Q: The target is a DUF4258 domain-containing protein from Methanobrevibacter: MIFVRDYNIDEAREILKSQDPDNLKIIPHVEERWLERDFKINYTVDCLINKIPLSISKTYYNRFKLIYPHETKPTMDLYVIIEISDDENVSVITVYPEEKKRREHERKRR

The starting antibody Fv, numbered sequentially along each chain, is: VH: QITLKESGPTLVKPTQTLTLTCTFSGFSLSTSFFGASWIRQPPGKALEWLALILSAGVKRNNPSLKSRLTVTKDTSKNQVVLTMTNMDPVDTATYYCARKSLIRGSDYWGQGTLVTVSS VL: DIQMTQSPSSLSTSVGDRVTITCRASQGIDDDLAWYQQKPGKAPKLLIYEASKLASGVASRFSGSGSGTDFTFTISSLQPEDVATYFCQQNYKTPFTFGQGTKLEIK

A: Every structure and effect on binding here comes from computation rather than experiment.

Q: Tell me whether VH arginine 60 to tyrosine makes binding better or worse than at the start.

A: Worse, by prediction. VH Arg60 forms salt bridges with target Glu32 and Glu36 and rests against Leu35. Tyrosine keeps only the leucine contact, so the positive charge probably matters beside this acidic helix. Arginine stays.

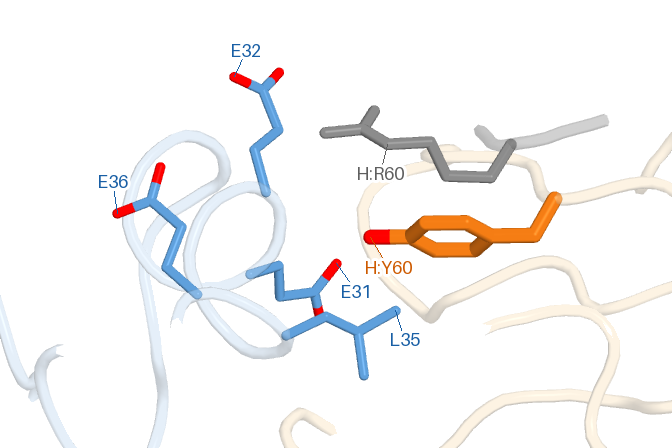
VH arginine 60 to tyrosine, with the old side chain gray, the new one orange, and target Glu32, Leu35 and Glu36 blue. Each close-up shows one of several predicted models, with close polar atoms joined by dashes; only those that persist from model to model count as bonds in the text.

Q: Say whether VH serine 32 to arginine raises binding.

A: It doesn't; predicted binding falls. VH Ser32 lies against target Lys25 and hydrogen-bonds to the Ile26 backbone. Arginine bonds instead to the backbone of target Asp22, Asn23 and Leu24, apparently a poor exchange for the short side chain's fit.

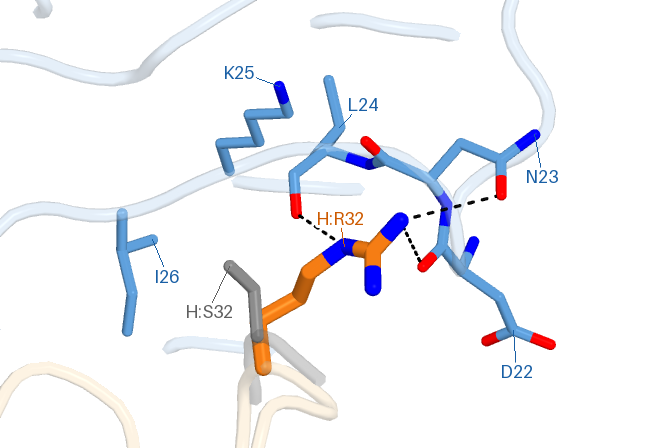
VH serine 32 to arginine, beside target Asp22 through Ile26.

Q: Will VH leucine 54 to histidine, with VL lysine 93 to leucine, let the binder engage more strongly?

A: No, about as strongly in the model, so neither is kept. VH His54 gains a hydrogen bond to target Glu31 but loses Leu35. VL Leu93 meets target Glu36 and Arg37, where lysine has no stable contact. Nearby, VH Ser32 and Phe33 lose target Ile26, so gains and losses may cancel.

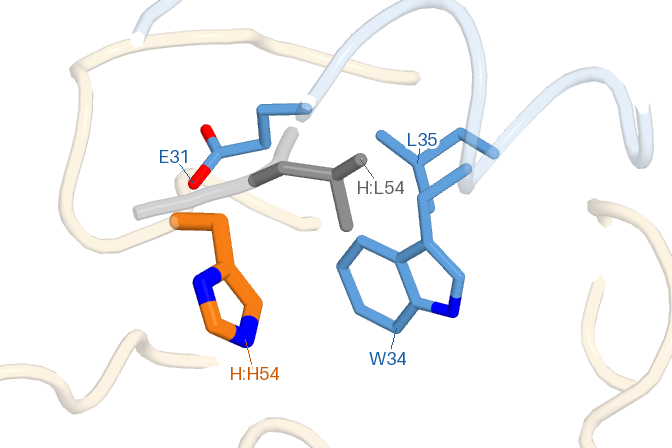
VH leucine 54 to histidine, with target Glu31, Trp34 and Leu35.

Q: Label VH serine 106 to proline as gain, loss or neutral for binding.

A: Neutral, as computed. Neither residue makes a lasting contact with the target. Contacts shift elsewhere, with target Ile26 passing from VH Ser32 and Phe33 to VH Leu102, but the starting design remains the best design so far.

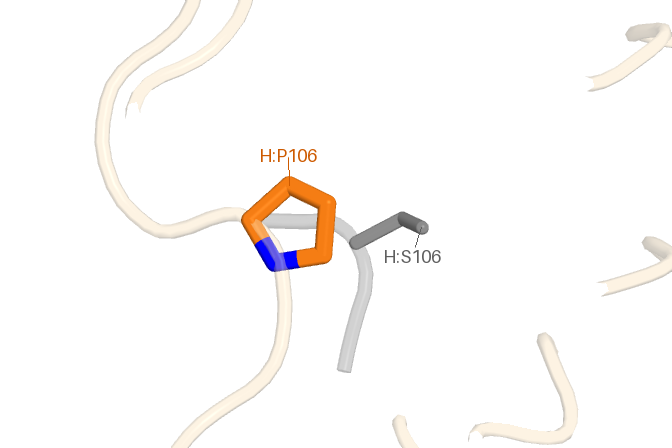
VH serine 106 to proline, with no target residue near enough to draw.

Q: My colleague thinks VH serine 55 to lysine, with VL tyrosine 92 to glutamine, binds more poorly. Is that true?

A: Yes, the prediction agrees. VH Lys55 keeps the backbone hydrogen bond to target Glu31 but loses the one from serine's hydroxyl. VL Gln92 retains tyrosine's contacts with target Arg37, although VL Asp30 loses its salt bridge to that residue. Either substitution could be responsible, and both are dropped.

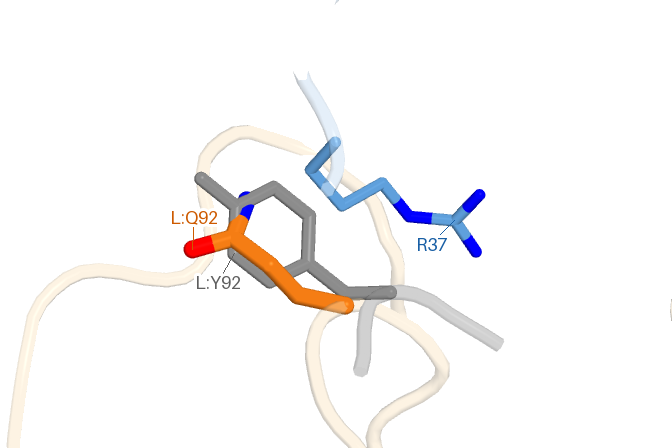
VL tyrosine 92 to glutamine, beside target Arg37.

Q: Does VH phenylalanine 33 to leucine sacrifice binding strength?

A: No, predicted strength improves, making this the best design so far. VH Phe33 sits on a hydrophobic patch of target Leu24, Ile26, Ile41 and Val45, and leucine reaches all but Val45. An aliphatic side chain may fit more comfortably than a rigid ring, though no new contact explains the gain.

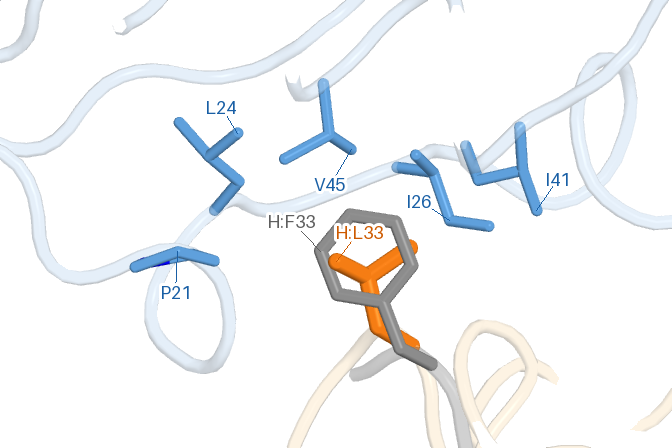
VH phenylalanine 33 to leucine, among target Leu24, Ile26, Ile41 and Val45.

Q: Tell me whether VL aspartate 32 to arginine binds better or worse than that design.

A: Worse, in the prediction. VL Asp32 pairs with target Arg37 and Lys40. Arginine touches Arg37 and hydrogen-bonds to the target's Phe39 backbone, but both salt bridges go, as does the one from VL Asp30. A positive charge is probably unwelcome at this basic patch.

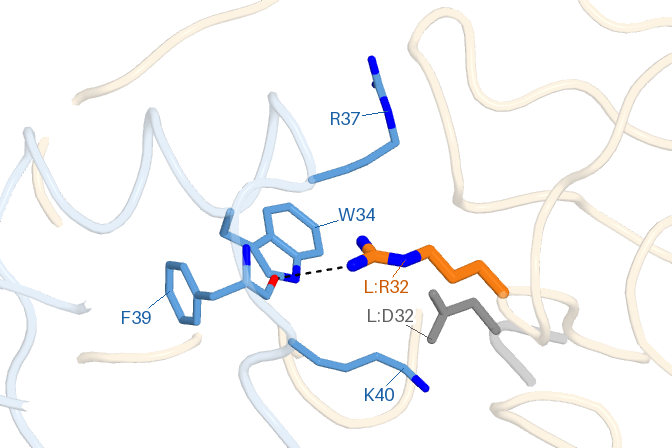
VL aspartate 32 to arginine, with target Arg37, Phe39 and Lys40.

Q: Say whether VL aspartate 32 to glutamate raises binding.

A: It doesn't; modelled binding is flat. Glutamate keeps the salt bridge to target Arg37 and lies against that residue, while losing Lys40. Negative charge seems to matter more than the exact pairing. Aspartate stays.

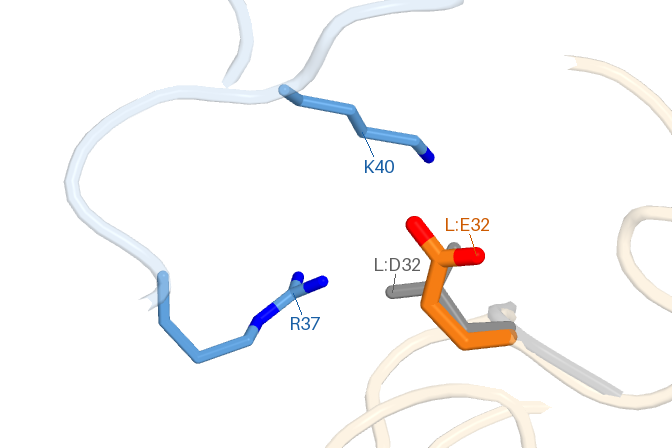
VL aspartate 32 to glutamate, with target Arg37 and Lys40.

Q: Will VH leucine 33 to phenylalanine, with VL tyrosine 92 to tryptophan, let the binder engage more strongly?

A: No, it is expected to engage less strongly. VH Phe33 regains target Val45, and VL Trp92 contacts target Arg37 as tyrosine does, but the salt bridge from VL Asp30 disappears. Phenylalanine already trails leucine on its own, so it probably contributes; tryptophan's share is unclear. Neither is kept.

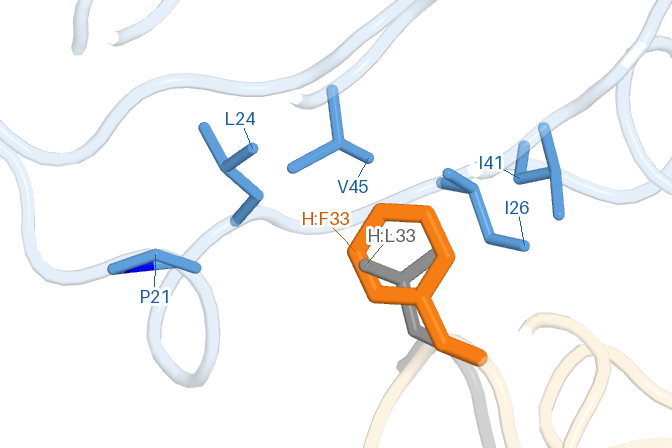
VH leucine 33 to phenylalanine, among target Leu24, Ile26, Ile41 and Val45.

Q: Label VH leucine 33 to glycine as gain, loss or neutral.

A: A predicted loss. Leucine's packing against target Leu24, Ile26 and Ile41 gives way to glancing contact with Ile26 and Glu31. Smaller is evidently not always better, and the hydrophobic patch seems to need a side chain to cover it.

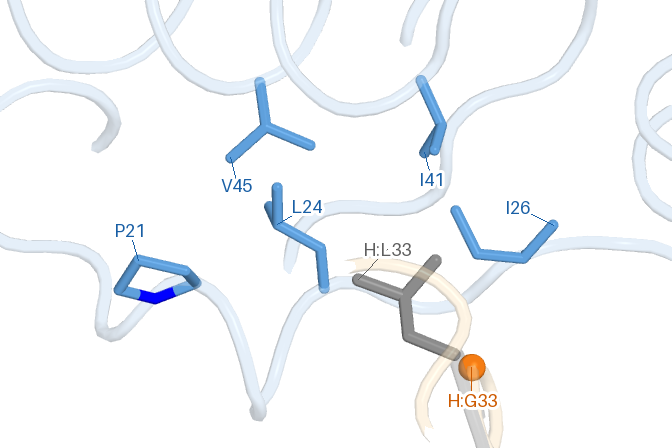
VH leucine 33 to glycine, with target Leu24, Ile26 and Ile41.

Q: Is it true, as my colleague thinks, that VH serine 32 to glutamine, with VL asparagine 91 to glutamine, binds more poorly than the best design so far?

A: Yes, predicted binding is weaker, so both are dropped. VH Gln32 keeps serine's contacts and adds target Leu24, while VL position 91 only grazes target Arg37 either way. The contacts don't explain the decline.

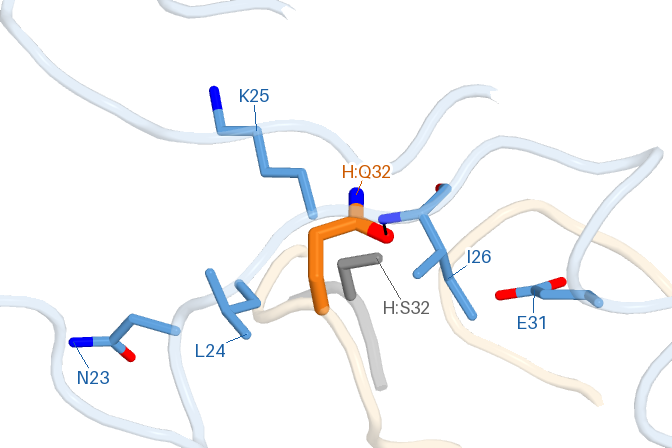
VH serine 32 to glutamine, with target Leu24, Lys25 and Ile26.

Q: Does VH leucine 54 to histidine alone sacrifice binding strength?

A: Yes, computed strength falls. Histidine again trades target Leu35 for a hydrogen bond to Glu31, and now VH Ser55 and Ala56 lose their backbone bonds to that glutamate. Leucine probably suits this partly hydrophobic helix face better. VL Leu93 may compensate in the earlier round, but that design also differs at VH position 33.

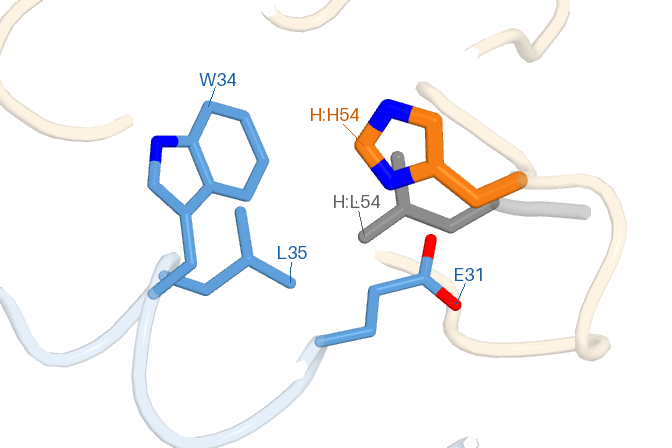
VH leucine 54 to histidine, beside target Glu31, Trp34 and Leu35.

Q: Tell me whether VH serine 32 to aspartate leaves binding better or worse.

A: Neither; predicted binding is about equal. Aspartate preserves both the contact with target Lys25 and the hydrogen bond to the Ile26 backbone, suggesting that another short polar residue can serve. Serine stays.

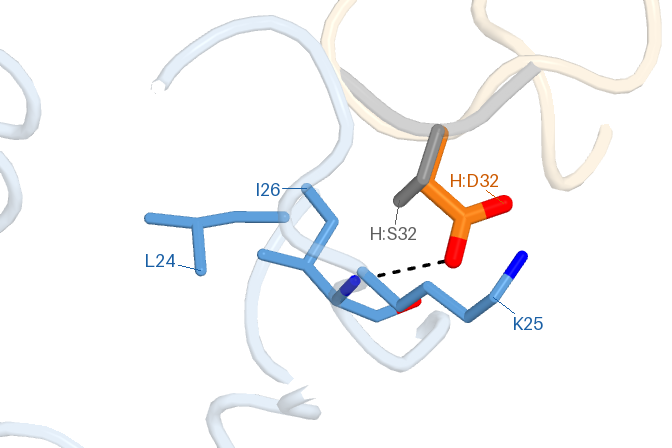
VH serine 32 to aspartate, with target Leu24, Lys25 and Ile26.

Q: Say whether VH glycine 57 to serine raises binding.

A: It does in the model, so serine is carried forward with VH Leu33. Glycine brushes target Glu31, and serine just as lightly brushes Pro28 and Glu32. VH Val58 takes over target Pro28 from VH Ala56, while other loop contacts are lost. The loop may settle differently, but the contacts give no clear reason for the gain.

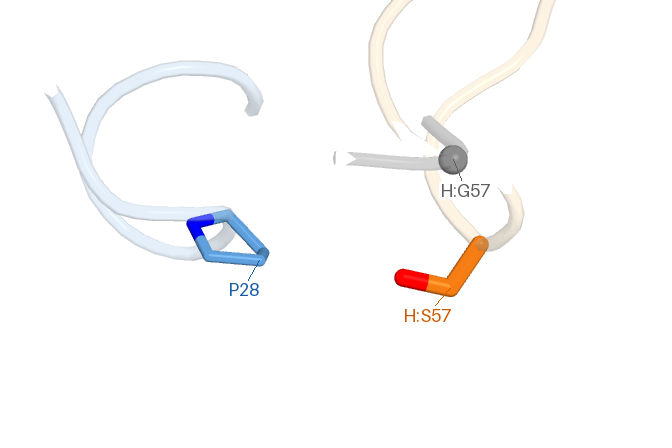
VH glycine 57 to serine, near target Pro28.

Q: Will VH leucine 33 to methionine, with VH lysine 100 to tyrosine, let the binder engage more strongly?

A: Yes, more strongly by prediction, and both are kept. VH Met33 holds leucine's contacts and adds target Asp22. VH Tyr100 rests against target Trp34, which lysine hardly reaches. VH Leu102 also picks up target Ile26, and VH Ile103 target Pro21. A flexible hydrophobic chain and a ring beside tryptophan are both plausible benefits, but this round cannot separate them.

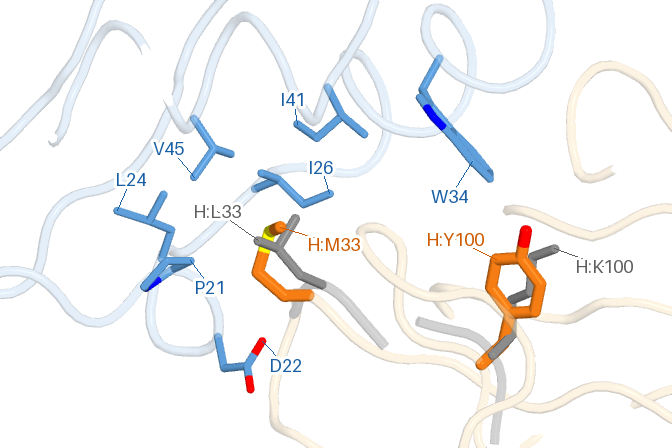
VH leucine 33 to methionine and VH lysine 100 to tyrosine, with target Asp22, Leu24, Ile26, Trp34 and Ile41.

Q: Which design is best overall?

A: The one carrying VH Met33, Ser57 and Tyr100, whose predicted binding is far better than the start's: VH: QITLKESGPTLVKPTQTLTLTCTFSGFSLSTSMFGASWIRQPPGKALEWLALILSASVKRNNPSLKSRLTVTKDTSKNQVVLTMTNMDPVDTATYYCARYSLIRGSDYWGQGTLVTVSS VL: DIQMTQSPSSLSTSVGDRVTITCRASQGIDDDLAWYQQKPGKAPKLLIYEASKLASGVASRFSGSGSGTDFTFTISSLQPEDVATYFCQQNYKTPFTFGQGTKLEIK

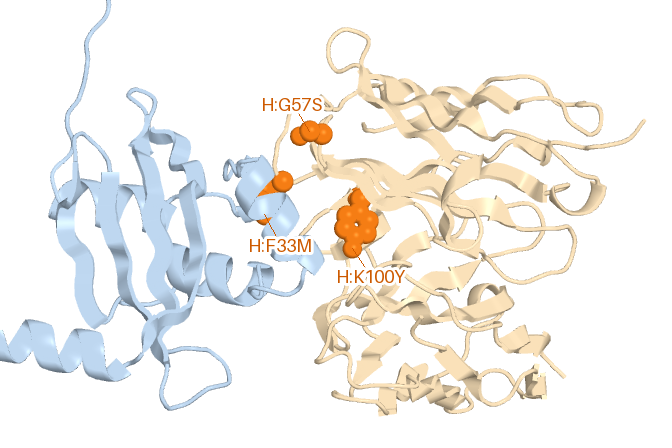
The final complex, with the target pale blue, the binder pale orange and side chains that differ from the start as orange spheres.

Q: What does this target want from a binder?

A: The predictions favor hydrophobic packing combined with matched charges. VH position 33 covers target Leu24, Ile26 and Ile41 best with leucine, or with methionine alongside VH Tyr100. Target Trp34 is met by VH Leu54, Tyr100 and Leu102 and VL Phe96. For charge, they favor VH Arg60 opposite target Glu32 and Glu36, and acidic residues at VL positions 30 to 32 opposite target Arg37 and Lys40. Small polar residues complete the fit: serine or aspartate at VH 32 for the target's Ile26 backbone, VH Ser55 for target Glu31, and serine over glycine at VH 57.

They disfavor glycine or phenylalanine at VH 33, arginine at VH 32 or VL 32, histidine alone at VH 54, and tyrosine in place of the charge at VH 60.